# Substitutions in a nanobody against an Asp23/Gls24 family protein

The target is an Asp23/Gls24 family envelope stress response protein from Nocardiopsaceae, or possibly one domain of it.

Target sequence: MRGDVASEGRRIADTVSGLPDIEGLSSGSLGTVCTPVPGGRIEGVALRDDSVQVGVVVRLGRPLPEIAADVHDAVLAMVPGRRVHVSIEDVAPDPAGTVTPPVR

Starting nanobody, numbered sequentially along the chain: EVQLVESGGGQVETGGSLRLSCQASGSISSLRAMAWFRQRPGKEREFVATIIIKSDITTYGSSVKGRFTISRDNAKSTVYLQMNSLKPEDTAVYYCYAVRGGRESWGQGTQVTVSS

Folding the sequences together gives this model.
Amino acid sequence: MRGDVASEGRRIADTVSGLPDIEGLSSGSLGTVCTPVPGGRIEGVALRDDSVQVGVVVRLGRPLPEIAADVHDAVLAMVPGRRVHVSIEDVAPDPAGTVTPPVR
Amino acid sequence: EVQLVESGGGQVETGGSLRLSCQASGSISSLRAMAWFRQRPGKEREFVATIIIKSDITTYGSSVKGRFTISRDNAKSTVYLQMNSLKPEDTAVYYCYAVRGGRESWGQGTQVTVSS
């Protein structure tokens, strides 16, 4: 019994996009974090048989490990039996929280 | 391993409300997340709602958003699913799901039946 990959990918992408301190999703520097669908692709979510990878752009404000843990745990709860990997692909400045973003 | 016991299922008329409970063994503060899934006969188990324990962030499946609310009571080691404006298509076995570290656990399920 297999769910619709496009629907699952969209649910995950929508959920992640709505989390605190997430500026958006990213397919990564190589464009590989995506789910192919008819007519295009879902950016920032790669669905595999035993894993899900999510690429995000975060807003600086909370410690990055806390933001990544929230994304991880939210996706993990949606995909029983799969491992979850979160990649922070970029950091946007927090307009209220800091004077300058940290240098990587 | 976390043991999960659901309760609160039953039969209710369309438009009615029910509250499901899921009691976890031990403290839920050590869990990463708790979630509700449901399964209609002959269909795959589908995501309903989740709460991230540390951050209190909640998310919902599109078919239940606005009608269902997930919440928790740490003192009782319990997560709730408040189901309002129930429809016949909400009829399913509802399962509690939890993750601690790398281990997942499922409850036994509780039947919810919404009559027209």

All structures here are predicted, and every statement about binding is computed from them rather than measured.

## Thr50Ser and Ile57Gly

The first mutant has serine in place of Thr50 and glycine in place of Ile57, both in the binder's CDR2. It is predicted to bind more weakly than the starting design, which remains the baseline. Thr50 rests against target Ala77, and Ile57 against target Pro20 and Asp70. Neither smaller replacement keeps a steady contact, and the binder shifts. Lost nonpolar surface is a likely cause, though the two substitutions cannot be judged separately.

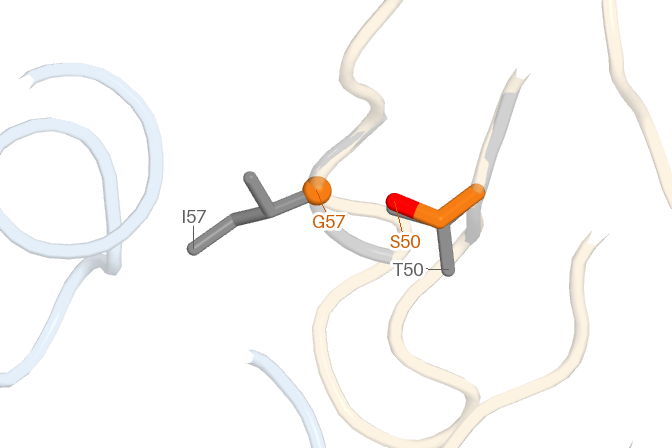
Ile57Gly and Thr50Ser, with the old binder laid onto the new pose, show old side chains in gray and new in orange; target residues, blue in other close-ups, are too distant to be drawn. Only one of the repeated predictions is pictured each time, with dashes for its possible hydrogen bonds; the description keeps to bonds found in a majority of the models.

## Tyr97Gln

Glutamine in place of Tyr97, in CDR3, is predicted to be strongly deleterious. The tyrosine lies against target Ala77 and Pro80, where a helix gives way to a loop. The mutant cannot be placed reliably on the target, so there are no new contacts to explain the size of the loss.

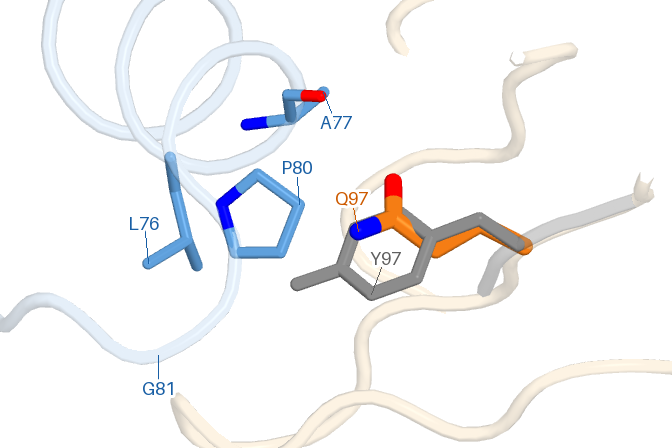
Tyr97Gln, laid onto the baseline pose, is shown with target Leu76, Ala77, Pro80 and Gly81.

## Ser55Thr and Thr59Val

With threonine in place of Ser55 and valine in place of Thr59, the predicted effect is neutral. Binder position 55 trades a hydrogen bond to target Asp70 for contact with Pro20. Valine keeps the contact of Thr59 with target Thr15 and also reaches Arg11. As the pose shifts, binder Arg32 gains a salt bridge to target Asp70, while binder Thr50 and Ile52 lose some packing. Gains and losses appear to cancel, and the baseline stays.

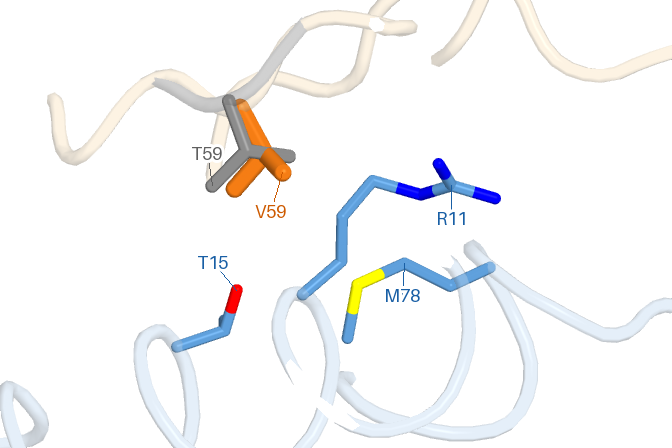
Thr59Val is shown with target Arg11, Thr15 and Met78, the old binder laid onto the new pose.

## Glu104Arg

Arginine in place of Glu104, in CDR3, is predicted to be tolerated, with no clear gain. The glutamate hydrogen-bonds to the backbone of target Gly81. Arginine instead bonds to the backbone of target Val79 and Arg82 and lies along Leu76 and Pro80. A backbone offers both donors and acceptors, which may be why either charge fits. Glu104 is kept.

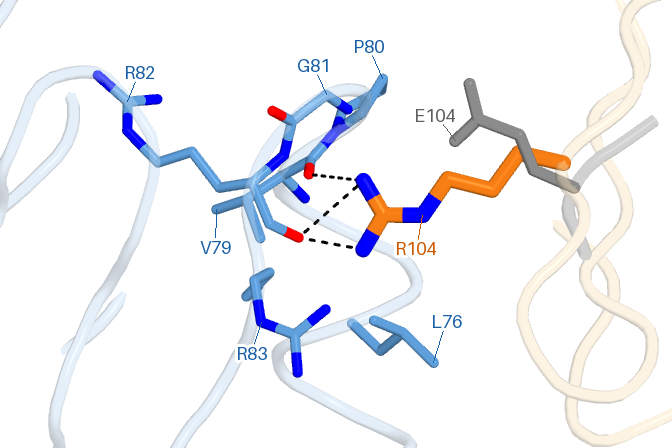
Glu104Arg is shown beside target Leu76 and the stretch from Val79 to Arg83.

## Ala33Leu and Ser55Asn

A mutant with leucine in place of Ala33 and asparagine in place of Ser55 is expected to be a much weaker binder. In the baseline, Ala33 of CDR1 only grazes target Asp73 and Ala77, while binder Ser55 hydrogen-bonds to target Asp70. No dependable pose emerges for the mutant. Leucine may be too large so close to the helix, but the asparagine could also be responsible.

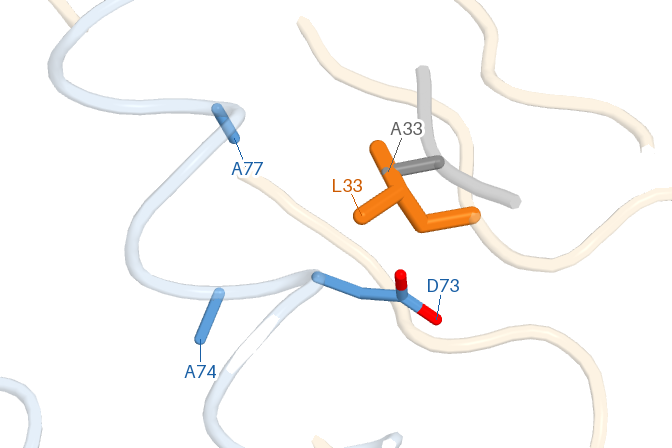
Ala33Leu is shown with target Asp73, Ala74 and Ala77.

## Ile52Leu and Glu104Ala

Leucine in place of Ile52, together with alanine in place of Glu104, is predicted to be deleterious. Leucine touches the same target residues as isoleucine: Asp70, Asp73 and Ala74. Alanine loses the hydrogen bond to the backbone of target Gly81 and gains nothing steady. That lost bond is the visible difference, although a poorer fit of leucine cannot be excluded.

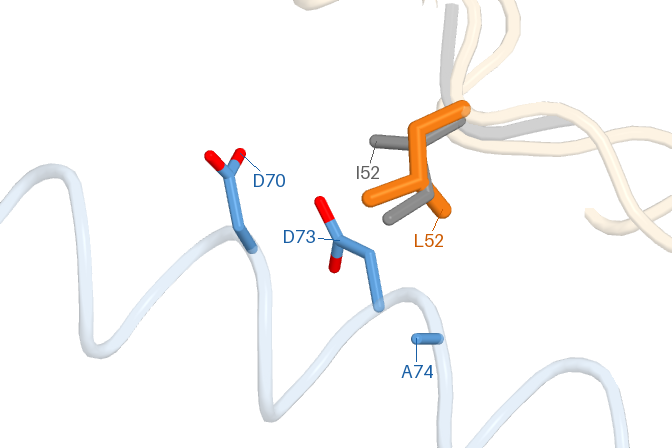
Ile52Leu is shown with target Asp70, Asp73 and Ala74.

## Ile52Gly

With glycine in place of Ile52, the nanobody is predicted to bind far more weakly. The isoleucine covers target Asp70, Asp73 and Ala74 on one face of a helix, and without it the binder has no convincing placement. Glycine removes the side chain and frees the backbone, so CDR2 probably loses packing, shape or both.

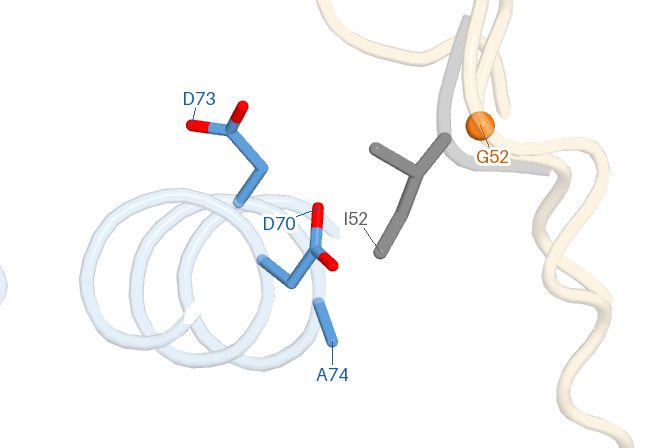
Ile52Gly, laid onto the baseline pose, is shown with target Asp70, Asp73 and Ala74.

## Thr59Asn and Tyr97Glu

The mutant with asparagine in place of Thr59 and glutamate in place of Tyr97 is predicted to bind more tightly, and becomes the baseline. Whereas Thr59 touches target Thr15, asparagine lies against target Arg11 and hydrogen-bonds to its backbone. Glutamate keeps the tyrosine's contacts with target Ala77 and Pro80.

The pose also shifts. Binder Arg32 gains a salt bridge to target Asp70, binder Thr50 moves from target Ala77 to Met78, and binder Ile52 leaves the two aspartates. The new hydrogen bond may help, but neither substitution is tested alone. The contacts do not explain why glutamate is accepted here when the similar glutamine fares so poorly beside Thr59.

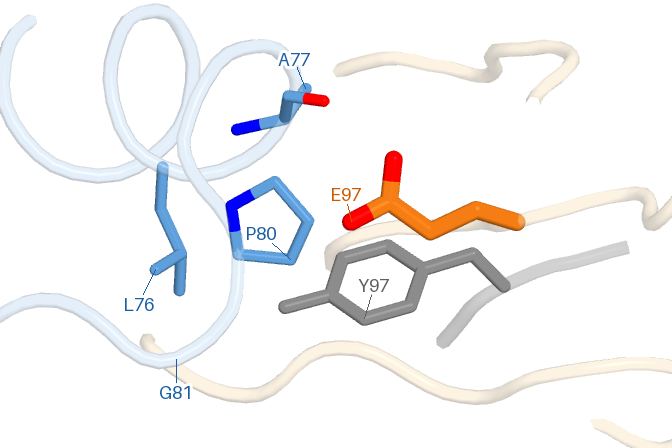
Tyr97Glu is shown with target Leu76, Ala77, Pro80 and Gly81.

## Arg32Lys and Gly102Asp

Lysine in place of Arg32, combined with aspartate in place of Gly102, is expected to give a weaker binder. Lysine preserves the salt bridge to target Asp70 and the contact with Asp73. In CDR3, the backbone of Gly102 hydrogen-bonds to target Asp73, whereas aspartate merely brushes His72, Asp73 and Leu76. Binder Gly101 also loses its backbone bond to Asp73. Bringing one carboxylate near another may disturb the loop, though lysine could share the cost.

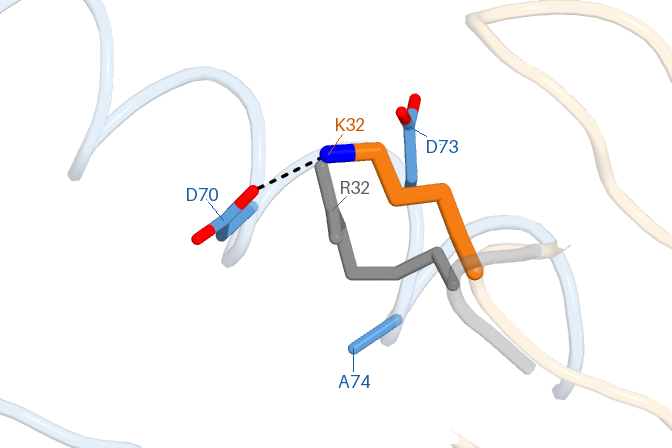
Arg32Lys is shown with target Asp70, Asp73 and Ala74.

## Glu97Leu

Leucine in place of Glu97 is predicted to be beneficial, and is carried forward with Asn59 as the new baseline. Both side chains touch target Ala77 and Pro80, so the explanation probably lies in their chemistry. These nonpolar target side chains cannot compensate a carboxylate for the water it loses, while leucine covers them without that penalty.

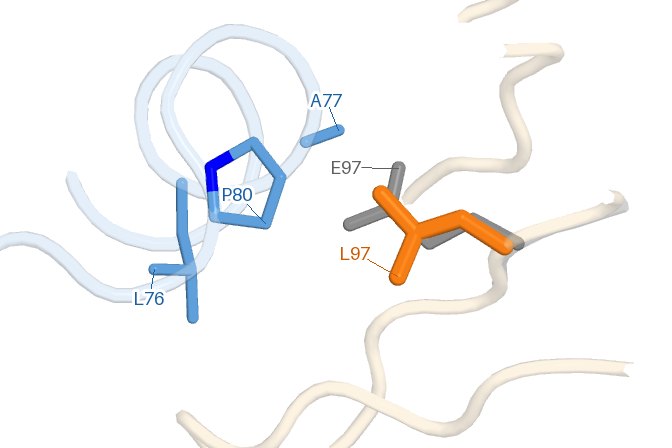
Glu97Leu is shown with target Leu76, Ala77 and Pro80.

## Val99Ile

Isoleucine in place of Val99, in CDR3, is predicted to be neutral. Each lies against target Asp73, Leu76 and Ala77, and in the mutant binder Glu104 also reaches Leu76. The site seems to have room for an extra carbon without rewarding it, so valine stays.

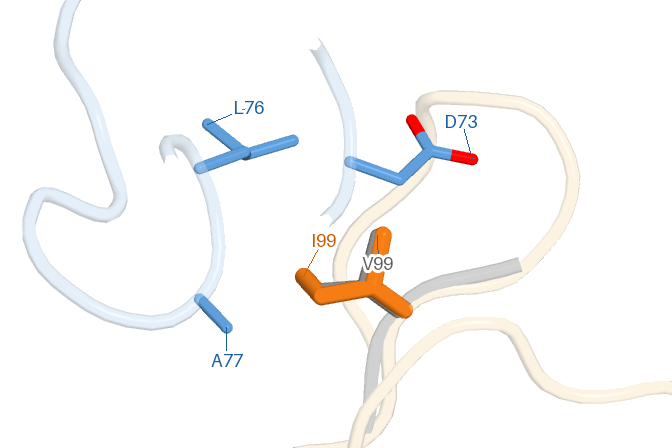
Val99Ile is shown with target Asp73, Leu76 and Ala77.

## Leu97Trp

Tryptophan in place of Leu97 is predicted to be severely damaging. It keeps the contacts with target Ala77 and Pro80 and adds Leu76, but the whole binder shifts. Binder Arg32 loses its salt bridge to target Asp70, and framework residues Phe37 and Phe47 lose target Met78 and Arg11, respectively. The large ring probably forces a poorer overall fit, despite new packing elsewhere.

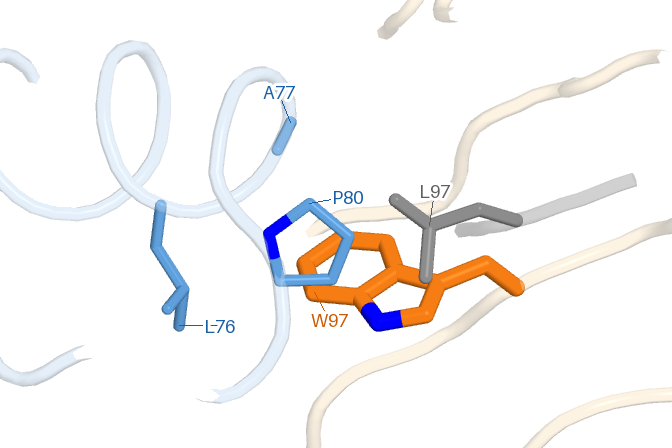
Leu97Trp is shown with target Leu76, Ala77 and Pro80.

## Ala33Pro

With proline in place of Ala33, the design is expected to be a weaker binder. Proline presses on target Asp73 and Ala77, which alanine only skims. The pose changes, bringing binder Phe37, Phe47 and Thr50 onto Ala77, but breaking the salt bridge from binder Arg32 to target Asp70 and the contact of binder Phe47 with target Arg11. Extra bulk or a constrained backbone here may displace the binder.

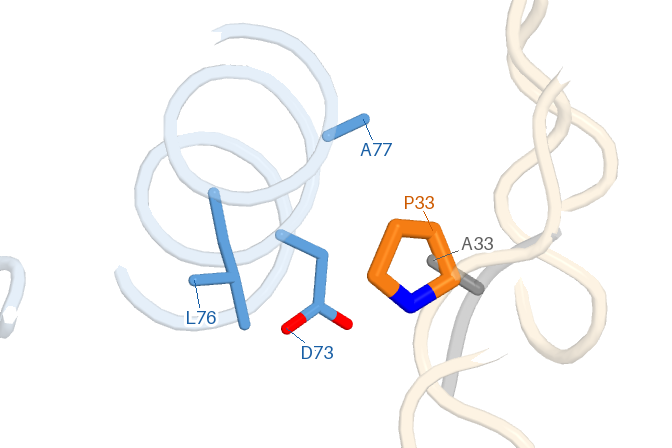
Ala33Pro is shown with target Asp73, Leu76 and Ala77, the old binder laid onto the new pose.

## Leu97Ile

Isoleucine in place of Leu97 is predicted to be tolerated, leaving the baseline unchanged. It retains target Ala77 and Pro80 as partners, and binder Ala35 also comes to touch Ala77. Size and nonpolar character seem to matter more here than where the side chain branches.

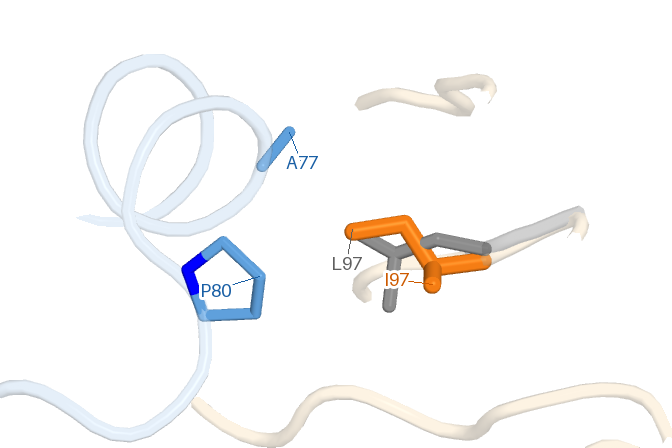
Leu97Ile is shown with target Ala77 and Pro80.

## Ile57His and Gly102Trp

Histidine in place of Ile57, along with tryptophan in place of Gly102, gives a mutant predicted to bind much more weakly. Baseline Ile57 sits against target Thr15, Gly18 and Leu19 at the end of a helix, and the Gly102 backbone bonds to target Asp73. The mutant has no trustworthy pose. Either ring could disrupt a close fit, and their effects cannot be separated.

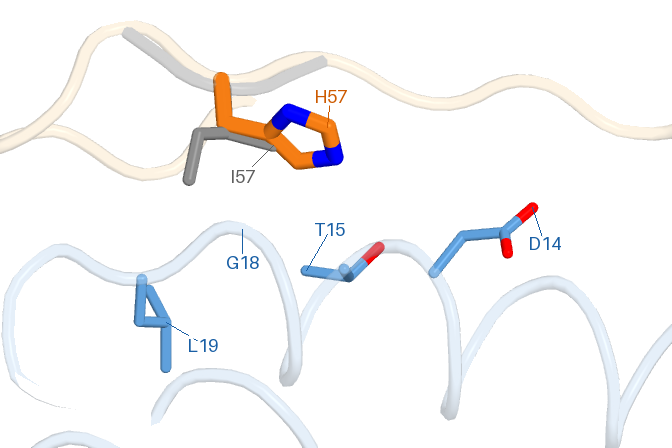
Ile57His, laid onto the baseline pose, is shown with target Asp14, Thr15, Gly18 and Leu19.

## Val99Leu and Gly102Arg

The combination of leucine in place of Val99 and arginine in place of Gly102 is predicted to be highly deleterious. Leucine keeps target Leu76 and Ala77 but loses Asp73. Arginine gives up glycine's backbone bond to Asp73 and finds no lasting partner, despite its complementary charge. The binder shifts, and its Arg32 loses the salt bridge to target Asp70. Together the substitutions appear to loosen the hold of CDR3 on Asp73.

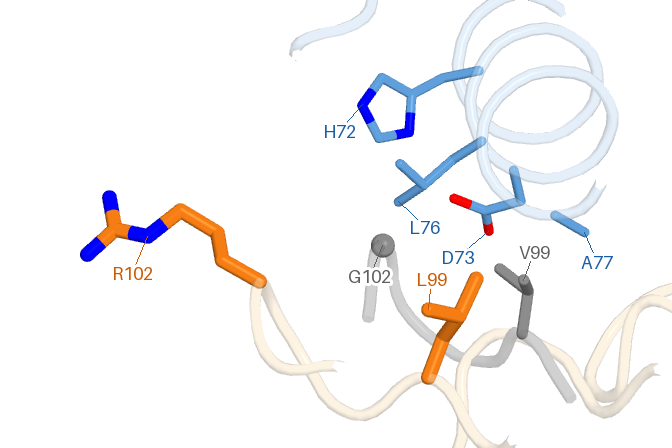
Val99Leu and Gly102Arg are shown with target His72, Asp73, Leu76 and Ala77.

## Ile57Val and Gly102Lys

With valine in place of Ile57 and lysine in place of Gly102, a far weaker binder is expected. No reliable pose shows what becomes of the Ile57 contacts with target Thr15, Gly18 and Leu19, or of the Gly102 bond to target Asp73. Valine is the more conservative substitution, so suspicion falls on the loss of glycine, without proof.

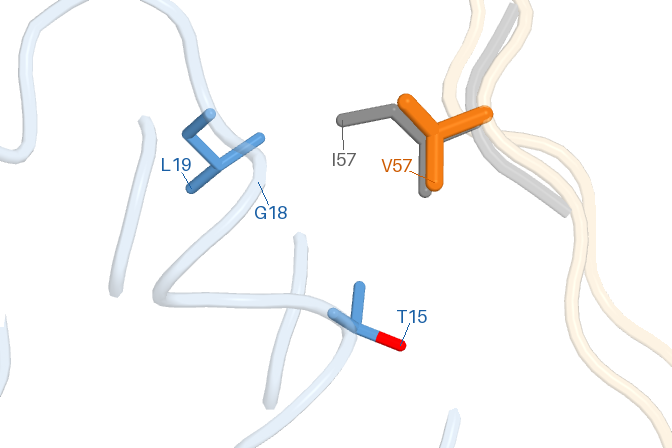
Ile57Val, laid onto the baseline pose, is shown with target Thr15, Gly18 and Leu19.

## Val99Tyr and Gly102Thr

Tyrosine in place of Val99, paired with threonine in place of Gly102, is predicted to be very damaging. Tyrosine keeps target Leu76 and Ala77 and hydrogen-bonds to the Leu76 backbone, but loses Asp73. Threonine forfeits the backbone bond to Asp73 and only grazes Leu76. In the shifted pose, binder Arg32 loses its salt bridge to target Asp70, and binder Glu44 approaches the like charge of target Asp4. The new bonding apparently cannot offset this rearrangement.

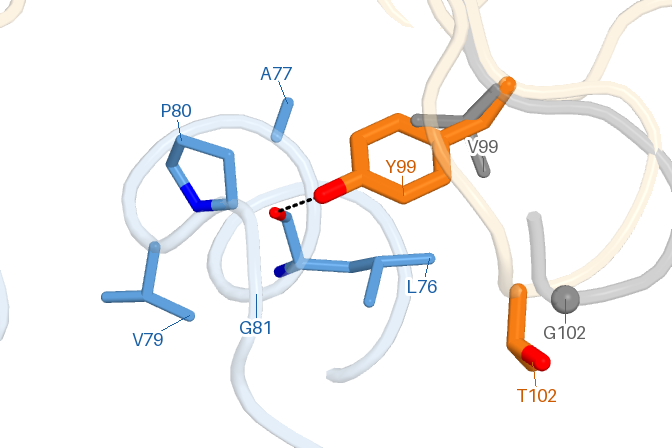
Val99Tyr and Gly102Thr are shown with target Leu76, Ala77, Val79, Pro80 and Gly81, the old binder laid onto the new pose.

## Arg32Ile

Isoleucine in place of Arg32, in CDR1, is predicted to be neutral, and arginine is retained. Salt bridges to target Asp70 and Asp73 give way to packing against Asp70, Asp73 and Ala74. Exposed salt bridges often contribute little net energy, and packing may replace them. Their loss in other mutants may therefore be more a sign of a shifted pose than a cause of weaker predicted binding.

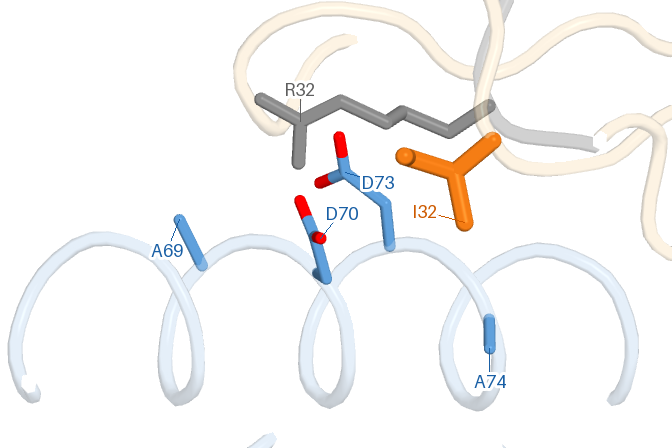
Arg32Ile is shown with target Ala69, Asp70, Asp73 and Ala74.

## The resulting design

The best design has asparagine in place of Thr59 and leucine in place of Tyr97. It is predicted to bind far more tightly than the starting nanobody, with a confidently modelled interface.

Final sequence: EVQLVESGGGQVETGGSLRLSCQASGSISSLRAMAWFRQRPGKEREFVATIIIKSDITNYGSSVKGRFTISRDNAKSTVYLQMNSLKPEDTAVYYCLAVRGGRESWGQGTQVTVSS

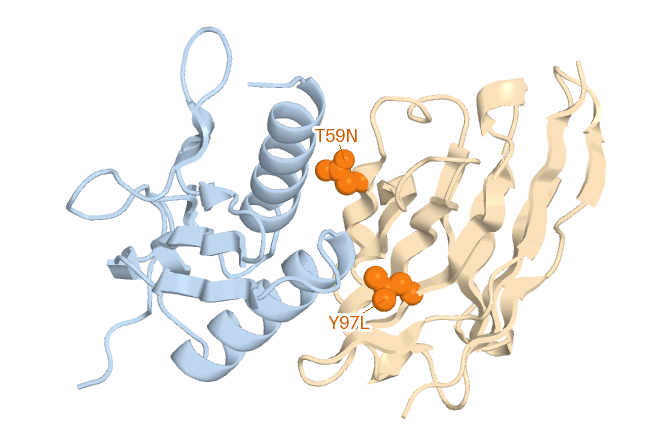
The final complex shows the target in pale blue, the binder in pale orange, and the changed side chains, Asn59 and Leu97, as orange spheres.

## What the target wants from a binder

The predictions favor close, nonpolar coverage of target Leu76, Ala77, Met78 and Pro80. Leucine or isoleucine suits binder position 97, and valine or isoleucine suits position 99. Binder Phe37, Phe47, Thr50 and Trp106 complete this cover, although the aromatic residues are never varied.

In CDR2, the favored design keeps Ile52 against target Thr15 and Ala74, and Ile57 against Thr15, Gly18 and Leu19. Binder Asn59 hydrogen-bonds to target Thr15 and the Arg11 backbone, though its benefit is seen only alongside a change at position 97.

Charge appears less decisive. Binder position 32 accepts arginine or isoleucine opposite target Asp70 and Asp73. Position 104 accepts glutamate or arginine, both able to bond to the target backbone around Gly81.

The predictions argue against glycine at binder position 52, tryptophan or glutamine at 97, and anything larger than alanine at 33. They also favor keeping binder Gly102 with its backbone bond to target Asp73: every mutant lacking this glycine is predicted to bind more weakly, although each carries a second substitution.